Our target is a bacterial ABM domain-containing protein, with this sequence: MLIIEGWLHFAPGEIDKFAEAARIMVEATHQEEGCLHYSFARDMANPDILRIAERWTDDAALDAHLTSPHMAAFGAGLAQVERIGADIRLYNGDEVRRIM

Our binder is a nanobody of 123 residues, which starts out like this: QVQLVESGGGLVQAGGSLRLSCAASGRTFSELVMAWFRQAPGKEREFVAAVKPDGRTNYADSVKGRFTISRDNAKNTVFLQMNSLKPEDTAVYYCAAAEDFYLFWLNPGEGYWGQGTQVTVSS

The predicted pose of the binder on its target:
Amino acid sequence: MLIIEGWLHFAPGEIDKFAEAARIMVEATHQEEGCLHYSFARDMANPDILRIAERWTDDAALDAHLTSPHMAAFGAGLAQVERIGADIRLYNGDEVRRIM
Amino acid sequence: QVQLVESGGGLVQAGGSLRLSCAASGRTFSELVMAWFRQAPGKEREFVAAVKPDGRTNYADSVKGRFTISRDNAKNTVFLQMNSLKPEDTAVYYCAAAEDFYLFWLNPGEGYWGQGTQVTVSS
Repeated sequence: MLIIEGWLHFAPGEIDKFAEAARIMVEATHQEEGCLHYSFARDMANPDILRIAERWTDDAALDAHLTSPHMAAFGAGLAQVERIGADIRLYNGDEVRRIM
Repeated sequence: QVQLVESGGGLVQAGGSLRLSCAASGRTFSELVMAWFRQAPGKEREFVAAVKPDGRTNYADSVKGRFTISRDNAKNTVFLQMNSLKPEDTAVYYCAAAEDFYLFWLNPGEGYWGQGTQVTVSS
């Protein structure tokens, strides 16, 4: 299982300009085969930070996501807003157990 | 530092074929994701095809079954075989390289880009 987590840090006030593009990306991505989880969320401690959480069945599923039209649209939307930082990491791992 | 030079573009009639080449100079070619993008006048740059270091390939839906990407790590070269060309394939084709595919979307300035080669498909 592939796990992606991280954050995008937008310049003050810019994150709201990106909200529609982010929503569209989440909705389209949920239709993809091999998407186990896909979520964008606003950070409770810093409202200019967008948190990212994703789980994918395998490399083929993630590859299809990265080459999709909605990924390209997401990238175009991201280019229109000012970002001041980012940290996004990919892990290969398995679920140990479901706690809740 | 990687430098990329495209060749093989030109004018072709609809239904024809072209083979694009991209010569890479510098180190680390075998460790990079190699890709082709294209840009038509007045449109945004769009993804065409990619080949990863492990040999896995991906294609835009609009070119699947018609285009084939391949790489020759011994010659530091990536190719795009374009068959059954259509007028909507008319664009400048760019060779691109990055350490991770995400960089093409999230931070394209950390990637390497060629100068482009014109492909024109006449009806």

The site combines a helical stretch of the target, from D59 to L78, with neighbouring strands and a loop carrying R83. At the start, the nanobody's CDR2 loop meets target D63 through K52, R56 and N58, while framework F47 rests against target T67. Its CDR3 loop contributes F101, Y102, W105 and L106. Numbering runs sequentially along each chain and follows no antibody scheme.

All the structures and effects on binding here are computed predictions, not laboratory measurements. Each variant mutates the best nanobody so far, which we call the reference, and is compared with it.

We begin with L32Y/F101R/Y102R/L103S. L32 and L103 have no steady partner, but F101 lies against target L66 and T67, and Y102 against target I4 and L66. The variant ranks far worse, and it cannot be placed on the target with confidence. Trading two neighbouring rings for two positive charges may be too much for this largely nonpolar patch, although four mutations share the result.

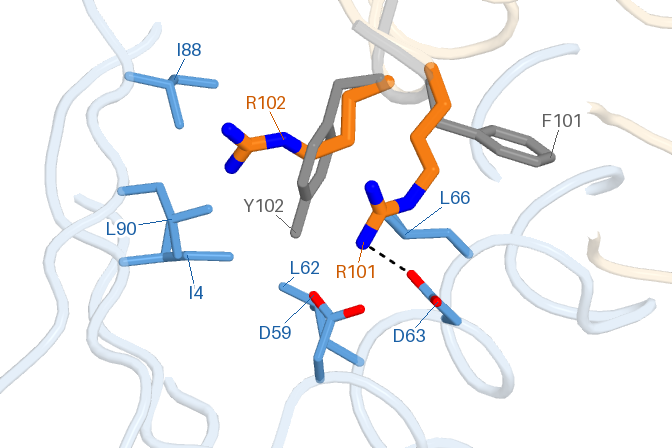
F101R and Y102R near target I4, D63 and L66, with old side chains in gray, new ones in orange and target residues in blue. Each close-up shows one of several predicted models, with close polar atoms joined by dashes; the text follows the consensus of the predictions, so the two can differ.

In D54K/F101R/Y102R/G109D, the same two rings over target L66 are replaced, now along with the nanobody's D54 and G109, which make no lasting contact. The predicted effect is strongly negative, again with no reliable pose. The arginine pair is common to both variants and is the likely cause, but we cannot tell what either arginine does alone.

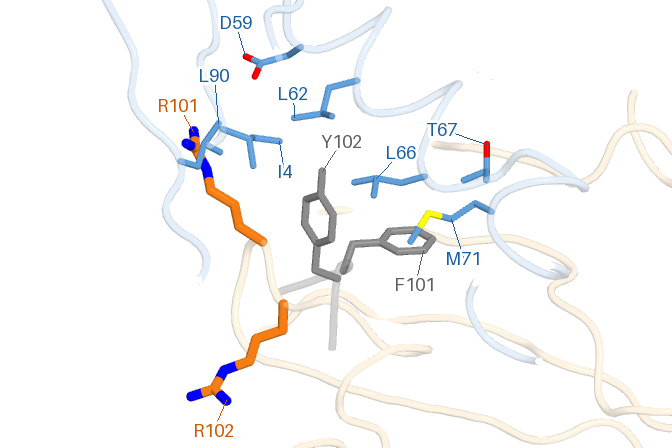
F101R and Y102R laid onto the reference pose, beside target I4, L66, T67 and M71.

Next comes R56A/Y102N. R56 leans on target D59 and forms a salt bridge with target D63, while Y102 covers target I4 and L66. Predicted affinity falls sharply, and no dependable complex emerges. Alanine cannot pair with an acid, and asparagine offers little nonpolar surface, so two supports probably go at once.

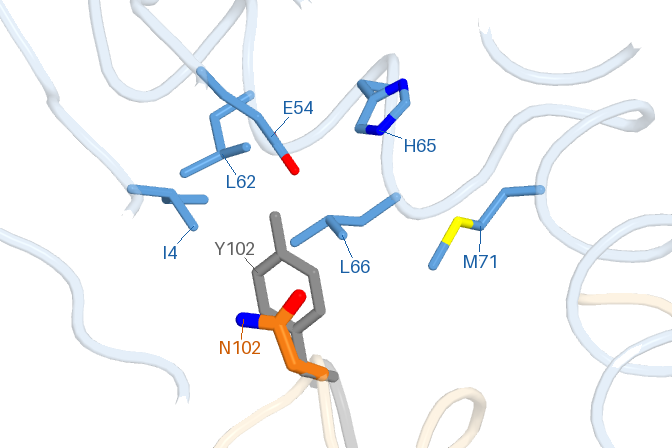
Y102N among target I4, E54, L62 and L66.

Now consider Y102L/W105Y. Y102 touches target I4 and L66, and W105 lies on target M71 and A72 while donating a hydrogen bond to the backbone of target L66. This variant ranks better and becomes the reference. L102 now meets target L66 and M71, and Y105 keeps the tryptophan's packing partners without its hydrogen bond. Leucine may fit well between those nonpolar side chains, though neither mutation can take the credit alone.

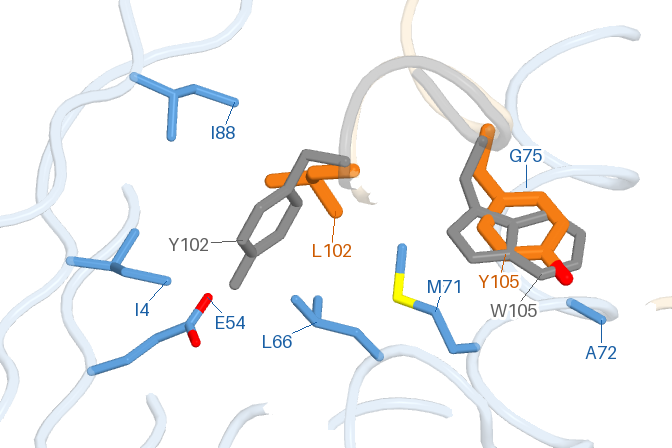
Y102L and W105Y with target I4, L66, M71 and A72.

From there we try N58R/L106Y. N58 sits against target D63 and T67, and L106 makes a backbone hydrogen bond to target R83. The pair is predicted to be very harmful. Y106 keeps that bond and reaches target M71, F74 and I88, and R58 forms a salt bridge with target D63. However, R56 loses its hold on target D59 and D63, and K52 its packing against the latter. The new arginine may be displacing its neighbours, at a cost that outweighs any added packing.

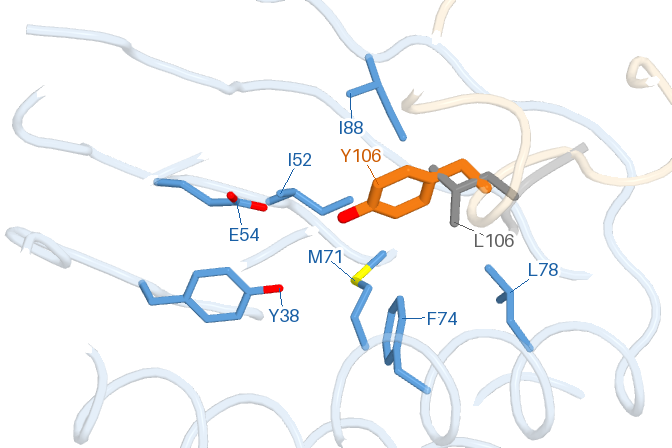
L106Y beside target M71, F74, L78 and I88.

What about F101W/L102Y? In the reference, F101 contacts target L66 and T67, and L102 contacts target L66 and M71. The variant ranks lower. Yet W101 adds target D63, Y102 adds target I4 and L62, and Y105 gains a hydrogen bond to the backbone of target L66. Only the packing of K52 on target D63 is lost, so the contacts do not readily explain the result.

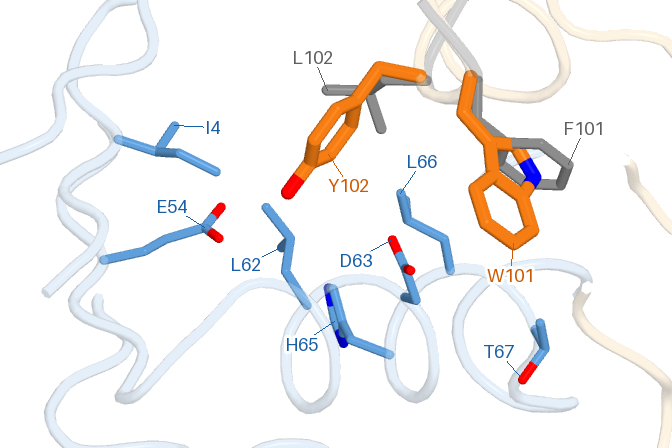
F101W and L102Y near target I4, L62, D63, L66 and T67.

L106Q changes only the leucine whose backbone bonds to target R83. Predicted affinity falls steeply, and the pose becomes uncertain. Glutamine has the same backbone to offer, so the side chain seems to matter, probably because a polar amide is poorly suited to the nonpolar target surface nearby.

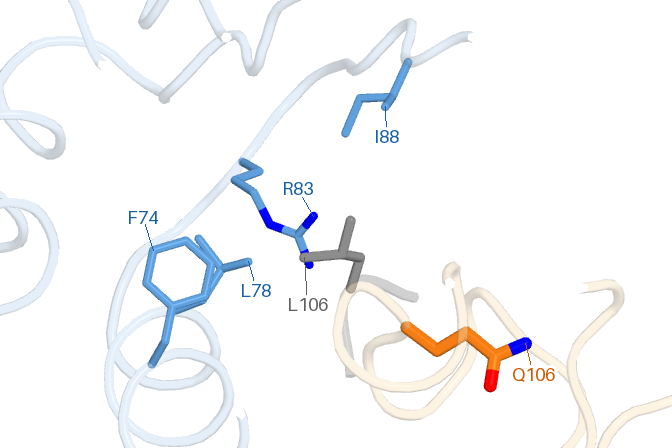
L106Q with target F74, L78, R83 and I88.

N58S/L106D alters that leucine by target R83 together with the asparagine on target D63 and T67. It ranks far lower. S58 makes a hydrogen bond to target D63, but the nanobody shifts, D106 only grazes target R83, and L102 leaves target M71. An acid near an arginine may sound attractive, yet, as with glutamine, a polar group appears unwelcome at 106. The serine may also contribute.

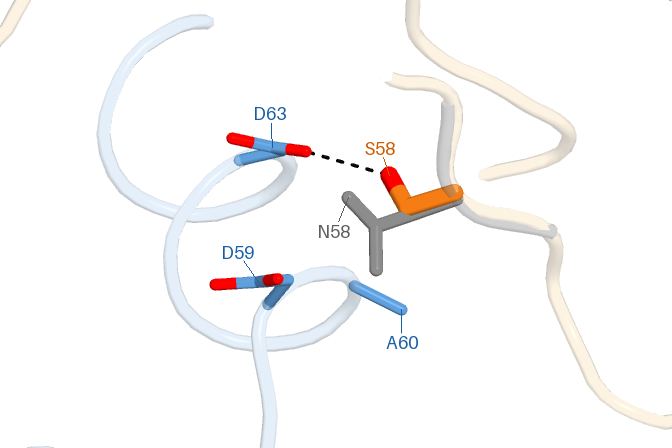
N58S near target D59, A60 and D63, with the reference nanobody laid onto the new pose.

One position along, N107D replaces an asparagine that just brushes target R83. The predicted effect is positive, and D107 joins the reference. The aspartate is in equally faint contact, so no new bond explains the gain. A longer-range attraction between its negative charge and the target's arginine is plausible.

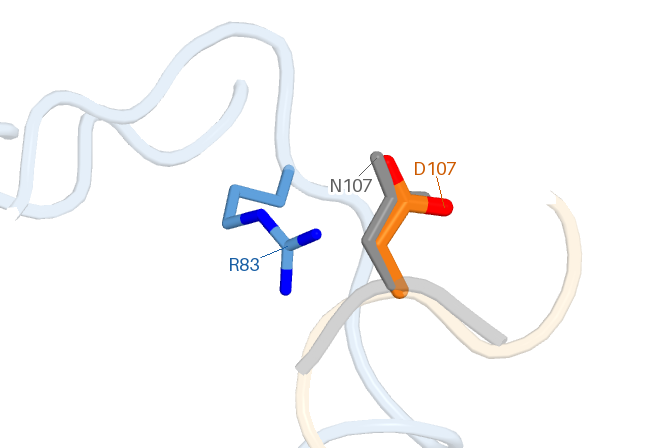
N107D next to target R83.

With R56Y/F101N, we change the arginine that engages target D59 and D63 and the ring that covers target L66 and T67. This ranks much worse, with no trustworthy placement on the target. The likely costs are a missing charge pair and a missing nonpolar contact, which we cannot separate here.

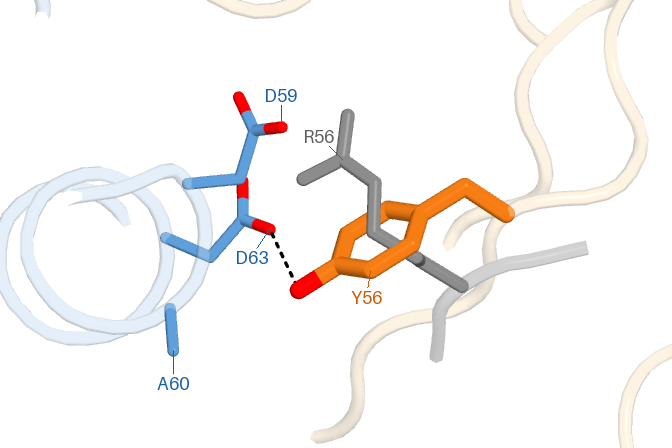
R56Y beside target D59, A60 and D63.

N58A/D107N trims the residue lying on target D63 and T67 and restores asparagine at the fringe of target R83. Predicted affinity falls. A58 retains only target T67, although N107 now makes a hydrogen bond to target R83 and R56 gains a salt bridge to target D59. Undoing the helpful N107D could account for the decline, so the effect of the alanine remains unclear.

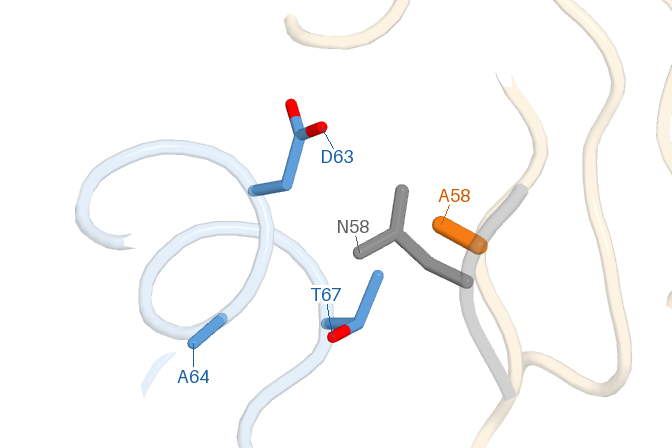
N58A with target D63, A64 and T67.

Then we have R56K/Y105T, where R56 touches target D59 and pairs with target D63, and Y105 rests on target M71 and A72. The predicted effect is large and negative. K56 loses the salt bridge and scarcely reaches target D59. T105 holds only target M71, and L102 loses its contact with that methionine. Lysine preserves the charge, so arginine's reach and hydrogen-bonding geometry may matter too.

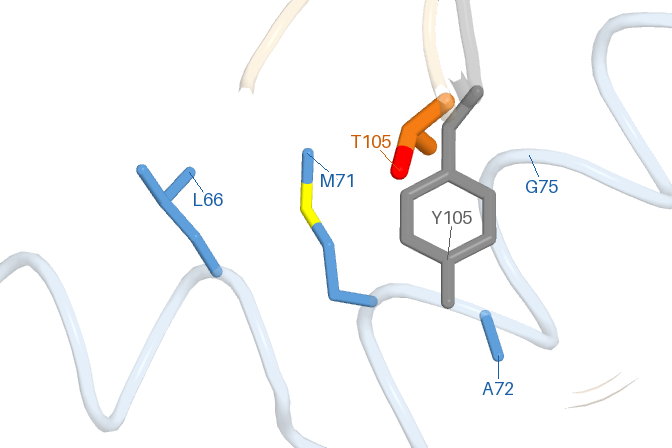
Y105T, from the double mutant, near target L66, M71, A72 and G75.

Y105T alone removes the ring from target M71 and A72 while leaving R56 in place. It is predicted to be harmful, though less so than the pair. T105 contacts target L66 and M71 but not A72, and L102 again parts from target M71. This suggests that a broad ring suits position 105, and that R56K carries a cost of its own in the double mutant.

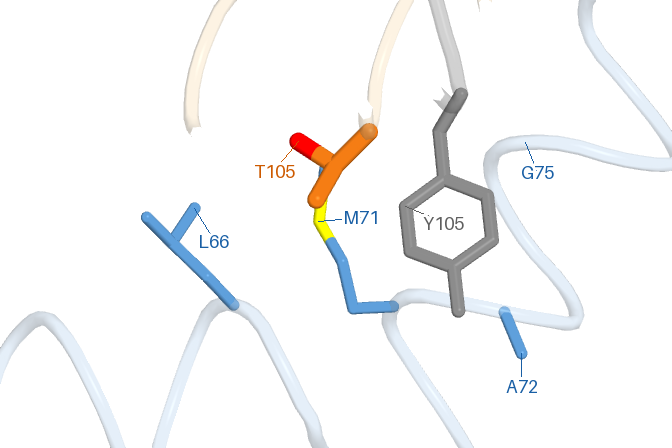
The single mutation Y105T with target L66, M71, A72 and G75.

Now take F101L/L102R/Y105W/D107G, all in CDR3. In the current reference, F101 lies on target L66 and T67, L102 on target M71, and Y105 on target M71 and A72, while D107 skims target R83. Predicted affinity rises greatly, and all four mutations are carried forward.

L101 contacts target D63, L66 and T67. R102 runs along target L66 and I88 and forms a salt bridge with target E54. W105 keeps the packing and recovers the hydrogen bond to the backbone of target L66. G107 has no steady contact, but the nanobody's E110 now pairs with target R83. Arginine plausibly suits 102 because its hydrocarbon stem can cross nonpolar surface to deliver a charge to the glutamate. The earlier variants with R102 also carry R101, so its neighbour may be decisive, though no single mutation is isolated here.

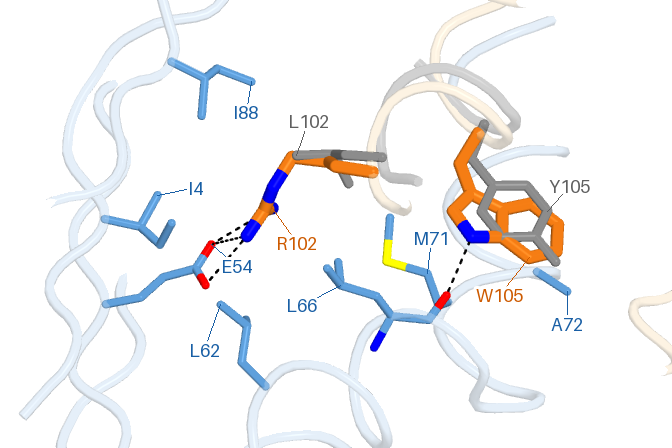
L102R and Y105W among target E54, L66, M71, A72 and I88.

On this background, N58I/D100G changes the asparagine against target D63 and T67 and an aspartate that hardly meets target L66. The variant ranks far lower and has no convincing pose. A branched nonpolar side chain may sit badly by the target's acid, and glycine may loosen CDR3, but we have no contacts to check either idea.

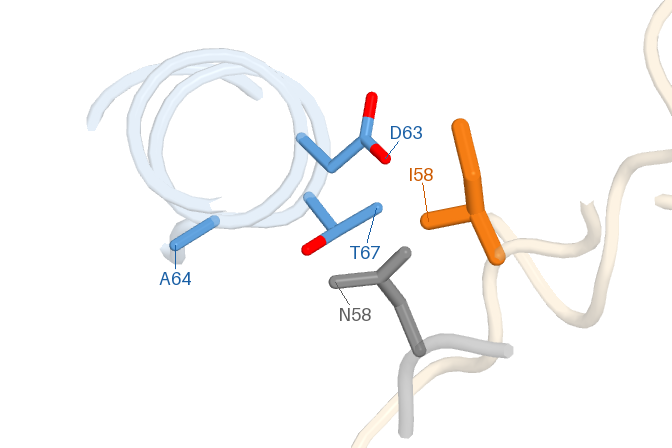
N58I beside target D63, A64 and T67.

N58D/L101D/R102G/L106F involves two residues touching target D63 and T67, the arginine paired with target E54, and the leucine bonded to target R83. The combination is predicted to be severely harmful, leaving the binding geometry unresolved. The new acids probably repel target D63, and glycine cannot make the salt bridge. Amid all that, we learn little about F106.

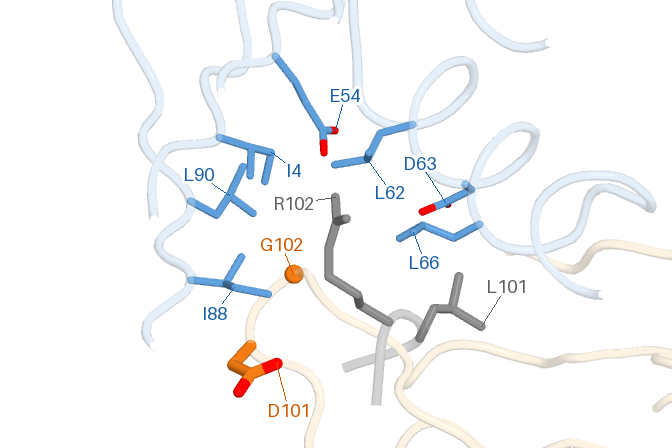
L101D and R102G laid onto the reference pose, near target E54, D63, L66 and I88.

We turn to K52H/L106Y. K52 forms a salt bridge with target D63, and L106 has its backbone bond to target R83. The variant ranks higher and becomes the reference. H52 makes only glancing contact with target D63, which gains a hydrogen bond from N58, and R102 picks up target I4. Y106 keeps the backbone bond and nestles among target L8, M71, F74, L78 and I88. Filling that nonpolar pocket is a likely benefit, though H52 may contribute. Recall that L106Y ranks far worse alongside N58R on an earlier reference, so its value appears to depend on the surrounding residues.

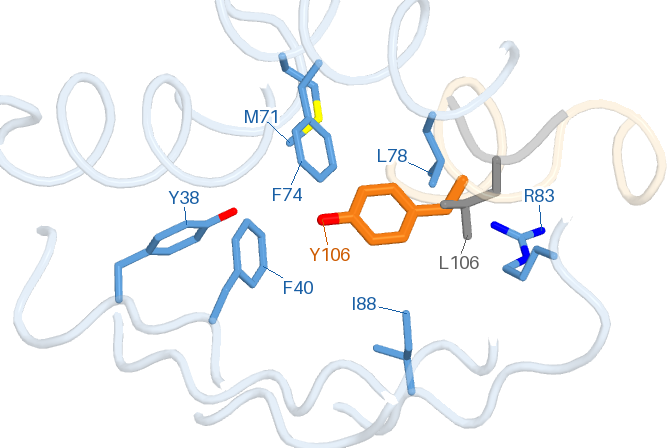
L106Y among target M71, F74, L78, R83 and I88.

That variant is the best overall. It differs from the start by K52H/F101L/Y102R/L106Y/N107G, ranks far better, and has a confidently predicted interface. Here is its sequence: QVQLVESGGGLVQAGGSLRLSCAASGRTFSELVMAWFRQAPGKEREFVAAVHPDGRTNYADSVKGRFTISRDNAKNTVFLQMNSLKPEDTAVYYCAAAEDLRLFWYGPGEGYWGQGTQVTVSS

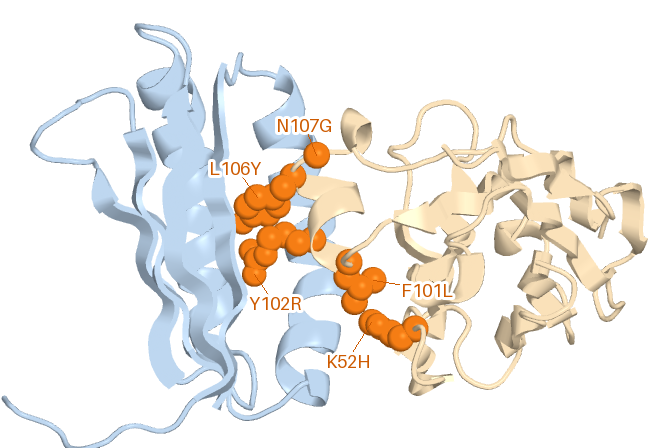
The whole final complex, with the target in pale blue, the nanobody in pale orange and the side chains that differ from the start as orange spheres.

So what does this target want from a binder? In CDR3, the predictions favor a nonpolar residue such as leucine at 101 over target L66 and T67, and beside it an arginine at 102 reaching target E54. They favor an aromatic ring at 105 on target M71 and A72, with tryptophan also bonding to the target backbone. At 106 they favor a large, mostly nonpolar side chain, which in the best design is a tyrosine among target F74, L78 and I88. In CDR2, they favor keeping R56 and N58 on target D63, with framework F47 against target T67.

The predictions argue against glutamine or aspartate at 106, a small residue at 105, and charged or strongly polar residues at 101. Every replacement of R56 or N58 also ranks worse, although these, like the mutations at 101, always come with other changes. And they do not reward extra contacts as such, since a larger side chain can touch more of the target while the design as a whole ranks lower.